# Binding a cyclase along a strand and a hydrophobic surface

The site on this cyanobacterial cyclase posed two chemical problems at once. A target strand offered backbone groups that needed precisely aligned hydrogen-bond partners, while the surface beside it, rich in phenylalanine, isoleucine and valine, called for nonpolar cover. A 67-residue minibinder was varied against this site. Every structure and binding effect described here came from computation, and none was measured.

Target sequence: MPWRSSSSLTGSRVLPPRDRQGGKRIYQVGCKNFIIFSAQVEIYLQVTEIPSRQIQFRLESGTFENFSADLDLEDYSDGTLITYSVQATPTFPIPAVFIQQALQLEMPKNMQQMRLCLSRDNC

Starting binder: MEVRYDKEKGLLGFRKEEDGIEKYLALRMPPEQLAEFIEEFEGLSEEEQEEEAEDLVEFFFAFVEPQ

Predicted structure:
């Protein structure tokens, strides 16, 4: 069976608002092994909906210095254009330098084989 | 999938259209980390580059997609 998007999210939850008038909040956890790096994400997001126009996601906390996302909707006579954007500054390393250092400096030879097998495996 | 880099600013950009939805992912990282990413990414085959880019976009958007 080919690997599926289930490796993306390992947990997702709607959170209670901070007060009675607080906006929607979500908590998400995910991990994935890519060919050239691996990522583990934990994120708390404030969600703001502008009816019929936009959904905004803004970072409360997580494994990012910055994170924001916007879903924009535009209606046309032949359909709706949906534009979805994410801008992020992760705190986890995106090149594999961290993994490479750990495998070469602190680990036995068999752990170098593990680096070669991390591509597309489950977290 | 379009992949773009700004090495000096440490910006890595992806653009994908899927089922009438345009998706943009912009990742900021220290320029030295981006330089390593570019070296490793461009060392992949064309097929692997496309797969890696698609997986990156899918992963980051999974945290914010309503489906």
């Amino acid at each position: 069976m080919p690997w599926r998007s289930s490796s993306s999210l390992t947990g997702s939850r709607v959170l209670p608002p901070r007060d009675r008038q607080g906006g929607k909040r979500i908590y998400q956890v995910g991990c994935k092994n890519f060919i050239i790096f691996s990522a583990q994400v934990e994120i708390y997001l404030q969600v703001t909906e502008i009816p019929s126009r936009q959904i905004q996601f803004r970072l409360e906390s997580g494994t990012f210095e910055n994170f924001s996302a916007d879903l924009d909707l535009e209606d046309y006579s032949d359909g709706t254009l949906i534009t979805y954007s994410v801008q992020a500054t992760p705190t986890f390393p995106i090149p594999a330098v961290f993994i490479q250092q750990a495998l070469q400096l602190e680990m036995p030879k068999n752990m170098q084989q593990m680096r070669l097998c991390l591509s597309r495996d489950n977290c | 999938m379009e992949v773009r880099y700004d090495k000096e600013k440490g910006l890595l950009g992806f653009r994908k259209e899927e089922d009438g939805i345009e998706k943009y992912l912009a990742l900021r990282m220290p320029p030295e980390q981006l330089a390593e990413f570019i070296e490793e990414f461009e060392g992949l085959s064309e097929e692997e580059q496309e797969e890696e880019a698609e997986d990156l976009v899918e992963f980051f958007f999974a945290f914010v997609e309503p489906q």

At the start, binder strand 3 paired with the target backbone from I82 to A88. Binder helix 1 lay against target loops, and helix 2 reached from target F34 and I35 to the region around target Y84. Each mutant was built on the running best and compared with it. Swaps always refer to the binder.

## Helix 2 and the paired strand

E48S + A62D changed two positions in helix 2, where E48 rested on target I35 and A62 grazed target S8, L9 and Q28. Predicted binding was essentially unchanged, and the starting design remained the running best. S48 hardly reached I35, while D62 settled against target L9. Either both contacts mattered little or their effects cancelled.

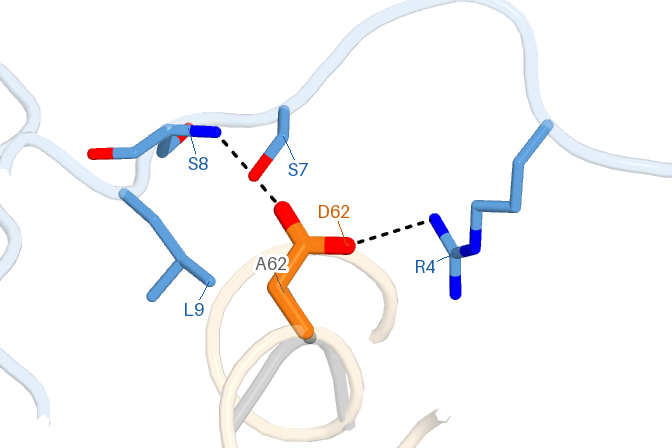
A62D beside target S7, S8 and L9, with the old side chain gray, the new one orange and target residues blue. Only one of the repeated predictions is pictured each time, with dashes for its possible hydrogen bonds; a bond that most other predictions lack is treated as absent in the text.

In strand 3, A26 hydrogen-bonded through its backbone to target V86 and A88 and lay against Q87, while L27 brushed target A88 and I94. With A26M + L27F, the modelled interaction got weaker, and the pair was dropped. M26 kept the alanine's contacts and F27 pressed on target A88 and P90, but binder R28 lost target T89. The added bulk may have crowded this end of the strand.

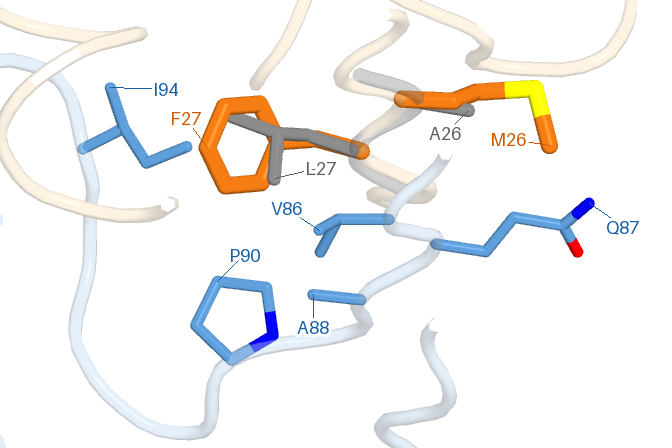
A26M + L27F with target V86, Q87, A88, P90 and I94.

E52F + F61Y replaced a glutamate that touched target F34 and I35 and hydrogen-bonded to the backbone of I35 and I36, along with a phenylalanine lying on target Y84, S85 and V86. Predicted binding was reduced. F52 met target F34, I36 and F37, and Y61 bonded to the backbone of target Y84 and S85, while binder V64 lost Y84. A phenyl ring cannot replace the glutamate's hydrogen bonds, a plausible cost, although neither swap was tested alone.

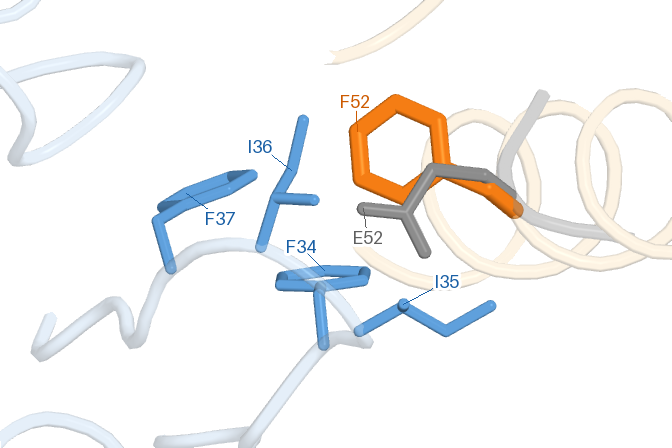
E52F with target F34, I35, I36 and F37.

D55L + F60Y acted on helix 2, where D55 sat against target K32 and F34, and F60 against target F64. This mutant was a poorer predicted binder. L55 kept the same neighbours, Y60 also reached target V86 and A88, and binder E58 formed a salt bridge with target K32, though binder E36 lost target P95. Removing a negative charge beside lysine, or placing a hydroxyl in nonpolar surroundings, may have outweighed the gains.

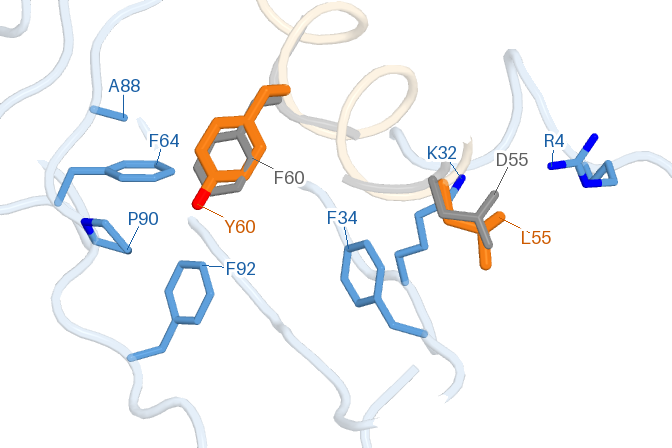
D55L + F60Y among target K32, F34, F64, A88, P90 and F92.

## The end of helix 2 and its supporting contacts

F63 covered target L9, Q28, G30 and V41, while V64 nestled among target F57, F67, A69 and Y84. Predicted binding was weaker for F63V + V64L. V63 kept a backbone hydrogen bond to target Q28 but otherwise packed only against I43, and binder F59 lost target S8 and G30. L64 retained the valine's packing partners but lost its backbone bond to Y84. The short valine probably could not fill the space left by the ring.

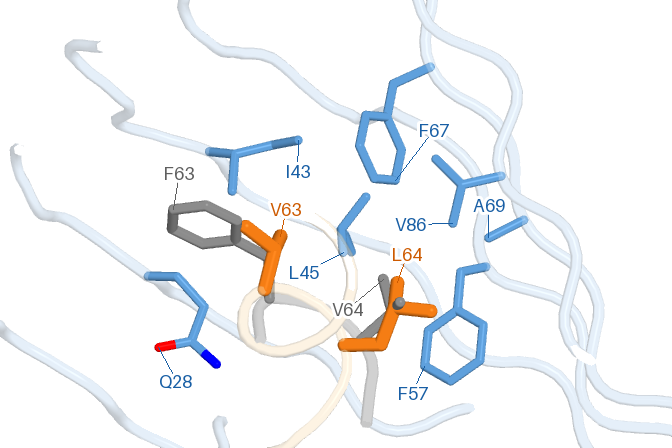
F63V + V64L with target Q28, I43, F57, F67 and A69.

I21T + L56K put polar side chains where I21 had touched target I82 and L56 had touched target F34 and F37. Predicted binding stayed about level, and the running best was retained. However, the binder adopted a different pose, with T21 grazing target D78 and K56 grazing target W3, Q104 and L105. The result therefore did not show that the original interface tolerated these swaps.

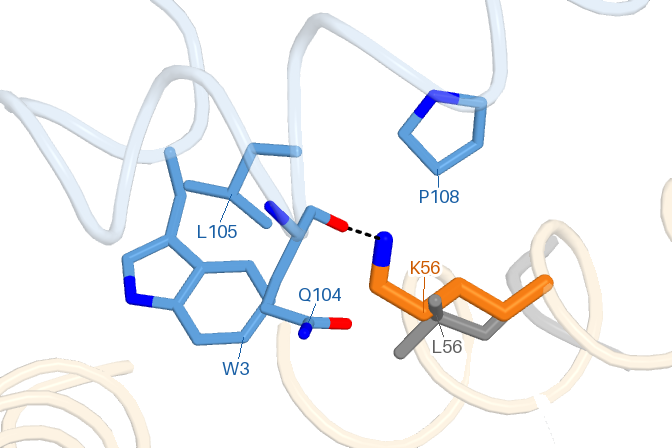
L56K near target W3, Q104, L105 and P108, with the old binder laid onto the new pose.

A62E + V64E introduced two acids, one at the light contact with target S8, L9 and Q28, the other among target F57, F67, A69 and Y84. The modelled interaction became weaker. E62 only brushed target Q28, E64 kept its nonpolar neighbours and hydrogen-bonded to target Y84, and binder F59 lost target C31. Two nearby negative charges may have been costly together, but the pair did not reveal either one's share.

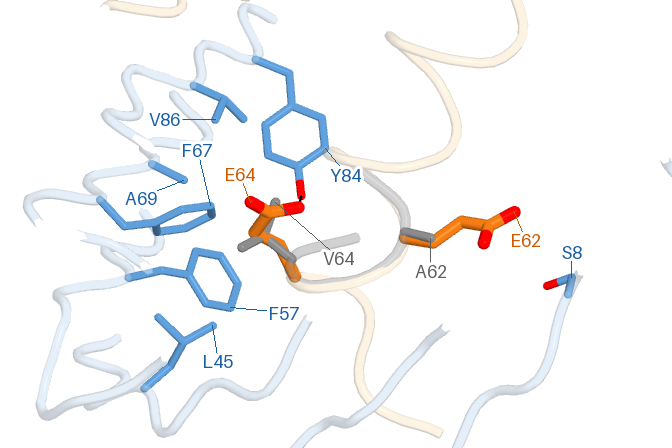
A62E + V64E with target S8, F57, F67, A69 and Y84.

F61M exchanged the ring lying across target Y84, S85 and V86 for a flexible thioether chain. Predicted binding was improved, and this mutant became the running best. M61 packed against Y84 and V86, and target Y84 gained binder I21 and K23 as partners while losing V64. The same exchange had occurred with E52F + F61Y, so it could not alone explain the gain. Methionine may simply have fitted the strand more comfortably than a rigid ring.

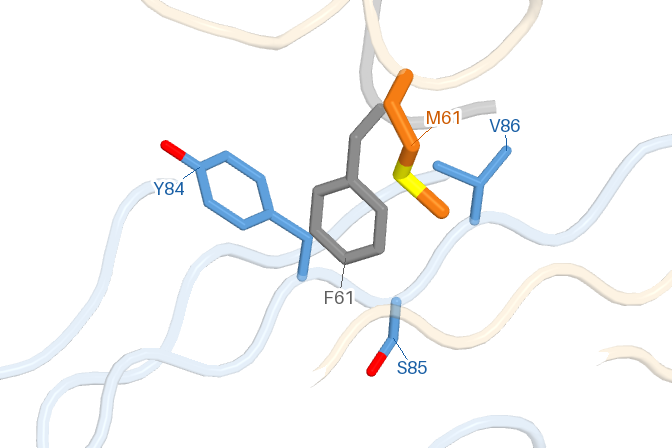
F61M against target Y84, S85 and V86.

## Side chains on the two helices

In the running best, F41 of helix 1 touched target I36. F41P left predicted binding about the same and was not kept. Proline made no lasting target contact, and the pose shifted. Binder F37 lost target I36 and binder L56 lost target F37, while binder V3, F14 and L34 met target A102, F98 and I99, respectively. These new contacts may have offset the losses.

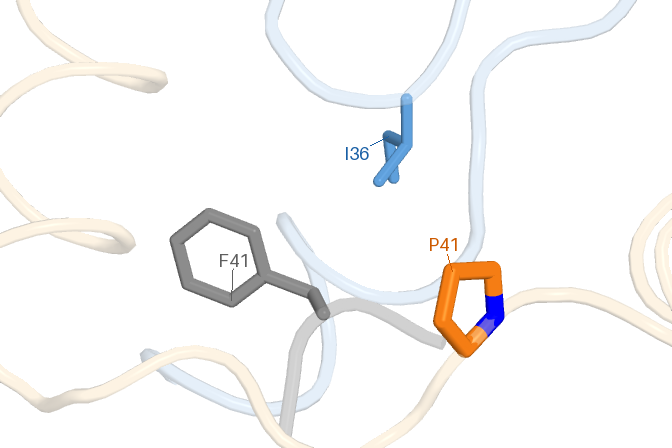
F41P near target I36, with the old binder laid onto the new pose.

F63L removed the ring that now lay on target Q28, G30 and V41. The modelled interaction was about as strong as before, so phenylalanine stayed. L63 preserved the backbone bond to Q28 and packed against target V41, F64 and F67. A sizeable aliphatic side chain apparently served as well as an aromatic one.

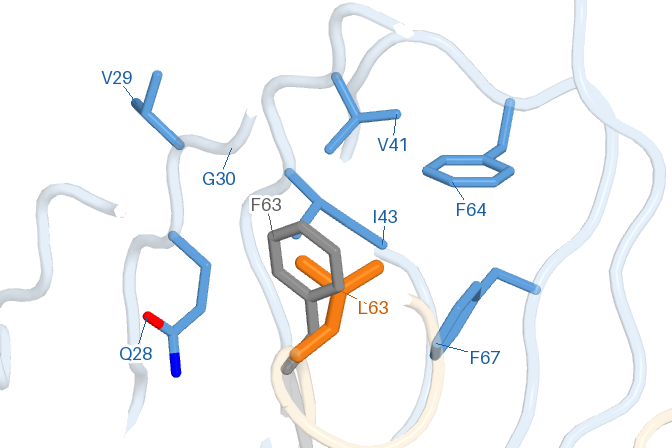
F63L among target Q28, G30, V41, F64 and F67.

## The binder's sheet and the flanks of helix 2

L12Y + E22K combined a strand 2 position lacking steady target contact with a strand 3 residue that touched target L81 and T83 and paired with the backbone of I82 and Y84. Predicted binding was sharply reduced. K22 kept all those contacts and Y12 made none, so the contacts did not explain the loss. Tyrosine might have disturbed the binder's own packing, but its effect was not isolated.

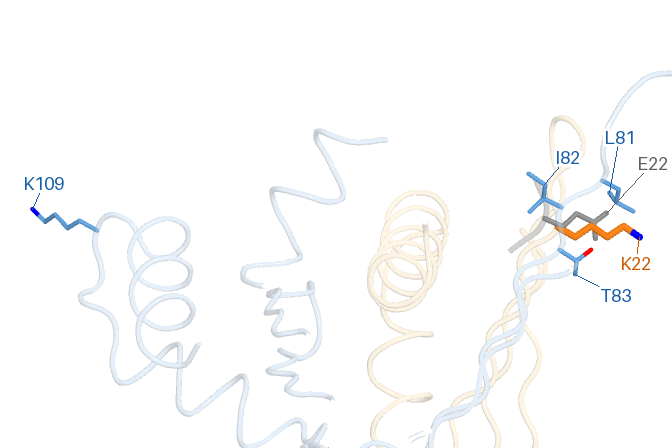
E22K with target L81, I82, T83 and K109.

R15 in strand 2 had no stable target partner, whereas F63 covered target Q28, G30 and V41. R15Q + F63A gave a poorer predicted binder. Q15 stayed clear of the target, and A63 kept only the backbone bond to Q28. The pose shifted, separating binder G20 from target I82 and binder K23 from target Y84. Together with the valine and leucine results, this suggested that position 63 needed nonpolar bulk.

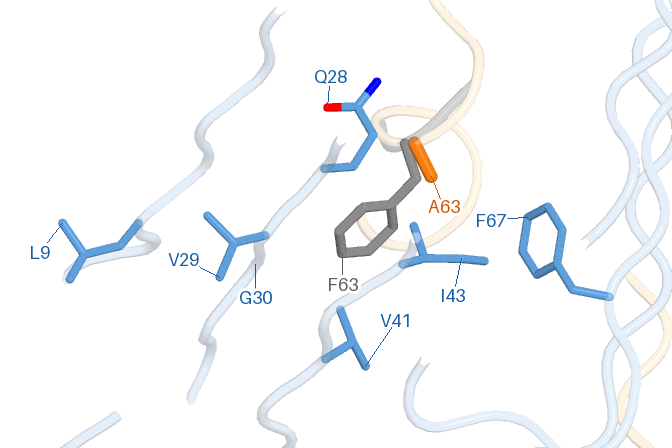
F63A with target L9, Q28, G30 and V41.

L27F + D55Q altered the leucine that skimmed target A88 and I94 and the aspartate beside target K32 and F34. The modelled interaction got much weaker. F27 leaned on target P90, Q55 kept its neighbours and hydrogen-bonded to K32, and binder E22 lost target L81 as the pose shifted. Both L27F and removal of the charge at 55 had now appeared twice with predicted losses, but never singly.

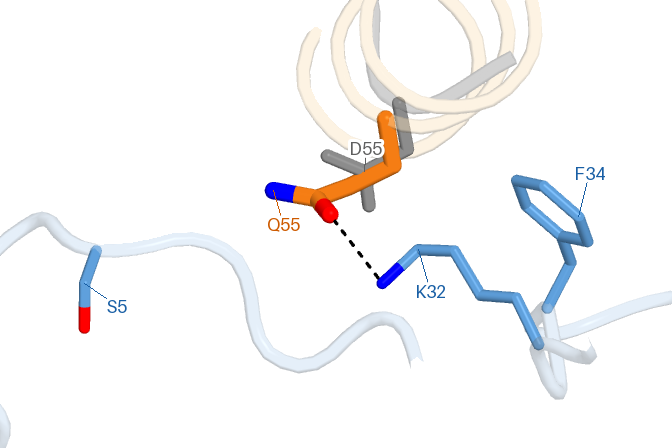
D55Q beside target S5, K32 and F34.

V3I + E48Q enlarged a strand 1 residue without steady target contact and neutralized the glutamate resting on target I35. Predicted binding was effectively unchanged, and neither swap was carried forward. Despite a shift in pose, I3 stayed off the target and Q48 still touched I35. As with serine, the charge at 48 appeared dispensable.

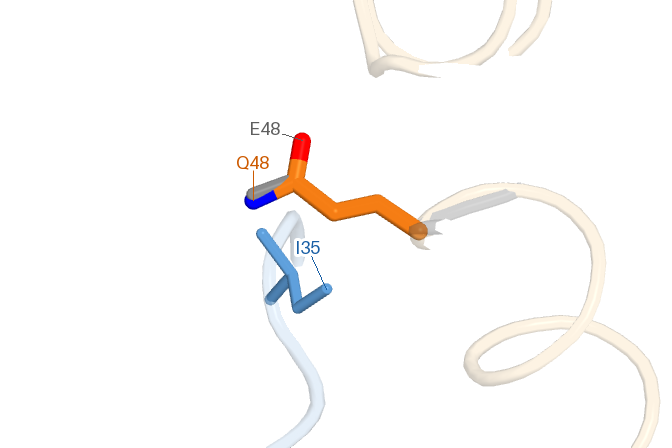
E48Q beside target I35.

R15N + E22R changed the noncontacting arginine of strand 2 and the glutamate that lay on target L81 and T83 while pairing with I82 and Y84. The mutant was a better predicted binder and became the running best. R22 kept the same contacts and N15 made none, leaving the gain unexplained. Because lysine at 22 had accompanied a large predicted loss, positive charge alone could not account for both results.

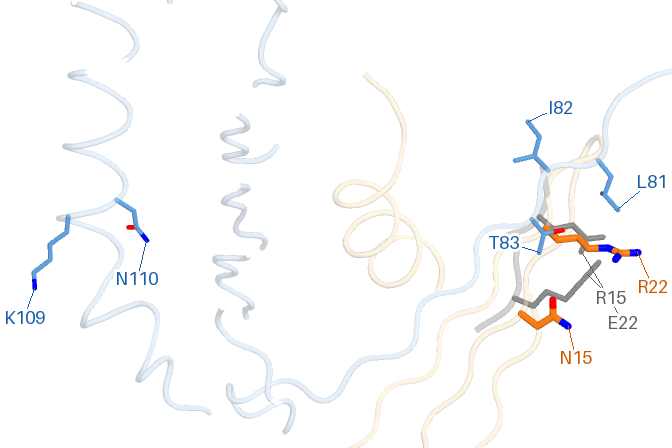
R15N + E22R with target L81, I82, T83, K109 and N110.

## Around target Y84 and the F34 loop

V64E was then tested alone, replacing a valine that now packed against target F57, F67 and A69. Predicted binding was little changed, and valine was retained. E64 touched target F57, A69 and Y84 and hydrogen-bonded to the backbone of target D70, L71 and S85. These bonds may have paid for burying an acid. The earlier loss with A62E + V64E might thus have reflected A62E, the combination or the different background.

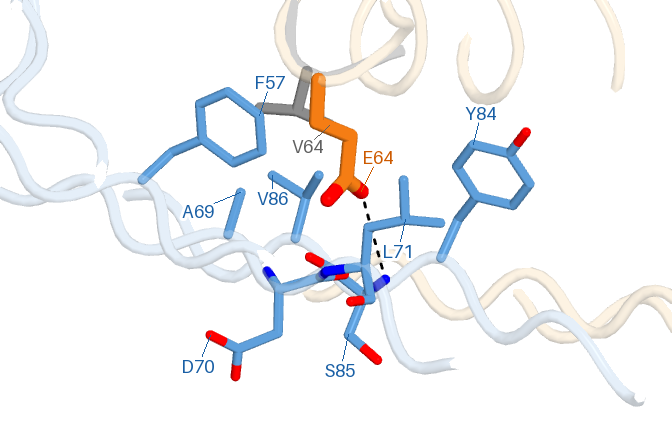
V64E with target F57, A69, D70, L71, Y84 and S85.

K23R + L56I made two conservative changes, at a lysine lying on target Y84 and a leucine lying on target F34 and F37. Predicted binding was stronger, and both swaps entered the running best. R23 only grazed Y84, but binder P66 gained contact with it, and I56 kept both phenylalanines. A subtle improvement in fit was plausible, though neither swap could be credited separately.

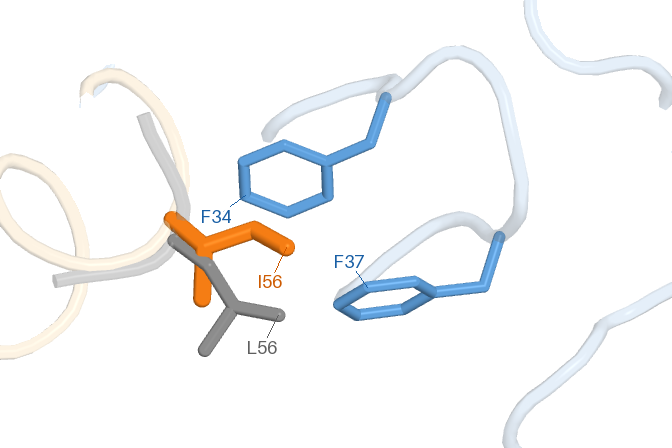
L56I against target F34 and F37.

Y24 touched target T83 and paired with the backbone of Y84 and V86, while Q67 brushed target L9. Y24N + Q67N produced no clear change in predicted binding and was set aside. N24 lost T83 but kept the backbone bonds, and N67 made no lasting contact. The strand pairing seemed to matter more at 24 than the ring did.

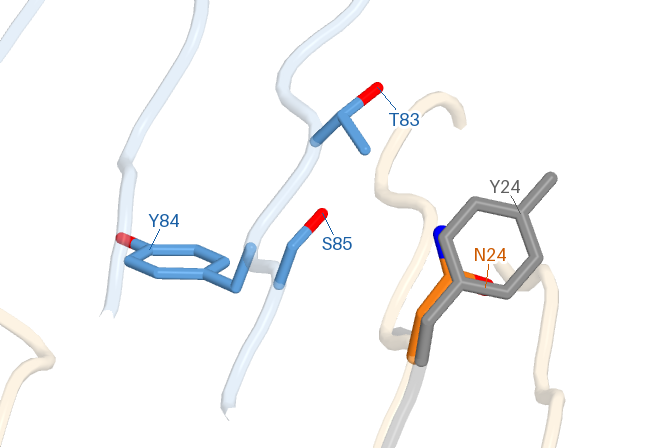
Y24N with target T83, Y84 and S85.

## The assembled interface

The overall best design carried R15N + E22R + K23R + L56I + F61M. It was a far better predicted binder than the start, and its interface was modelled with confidence.

Final binder: MEVRYDKEKGLLGFNKEEDGIRRYLALRMPPEQLAEFIEEFEGLSEEEQEEEAEDIVEFFMAFVEPQ

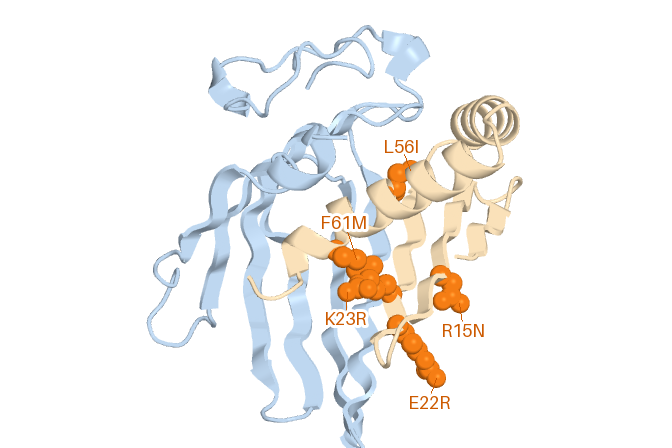
The whole final complex, with the target pale blue, the binder pale orange and side chains that differ from the start as orange spheres.

## What the site asks of a binder

The predictions favored backbone pairing from binder positions 20, 22, 24, 26 and 28 to target I82, Y84, V86 and A88. Arginine at 22 and 23 came with gains, each in a paired swap, while position 24 tolerated a small polar residue.

Beside this strand, the favored design offered nonpolar cover. Binder F37, F41 and L44 met target I36, I56 met target F34 and F37, and F59, never varied, spanned a broad patch including target G30 and V41. Methionine at 61 had the clearest support, as the only swap to improve predicted binding on its own. Position 63 suited phenylalanine or leucine, and 64 accepted valine or a glutamate able to reach the target backbone. The predictions also favored keeping E52 bonded to the target's I35–I36 backbone and D55 beside target K32.

Changes to avoid, on the evidence of paired swaps only, were small side chains at 63, phenylalanine at 27 or 52, neutral residues at 55, and the combinations L12Y + E22K and A62E + V64E. Added contacts alone were a poor guide to stronger predicted binding.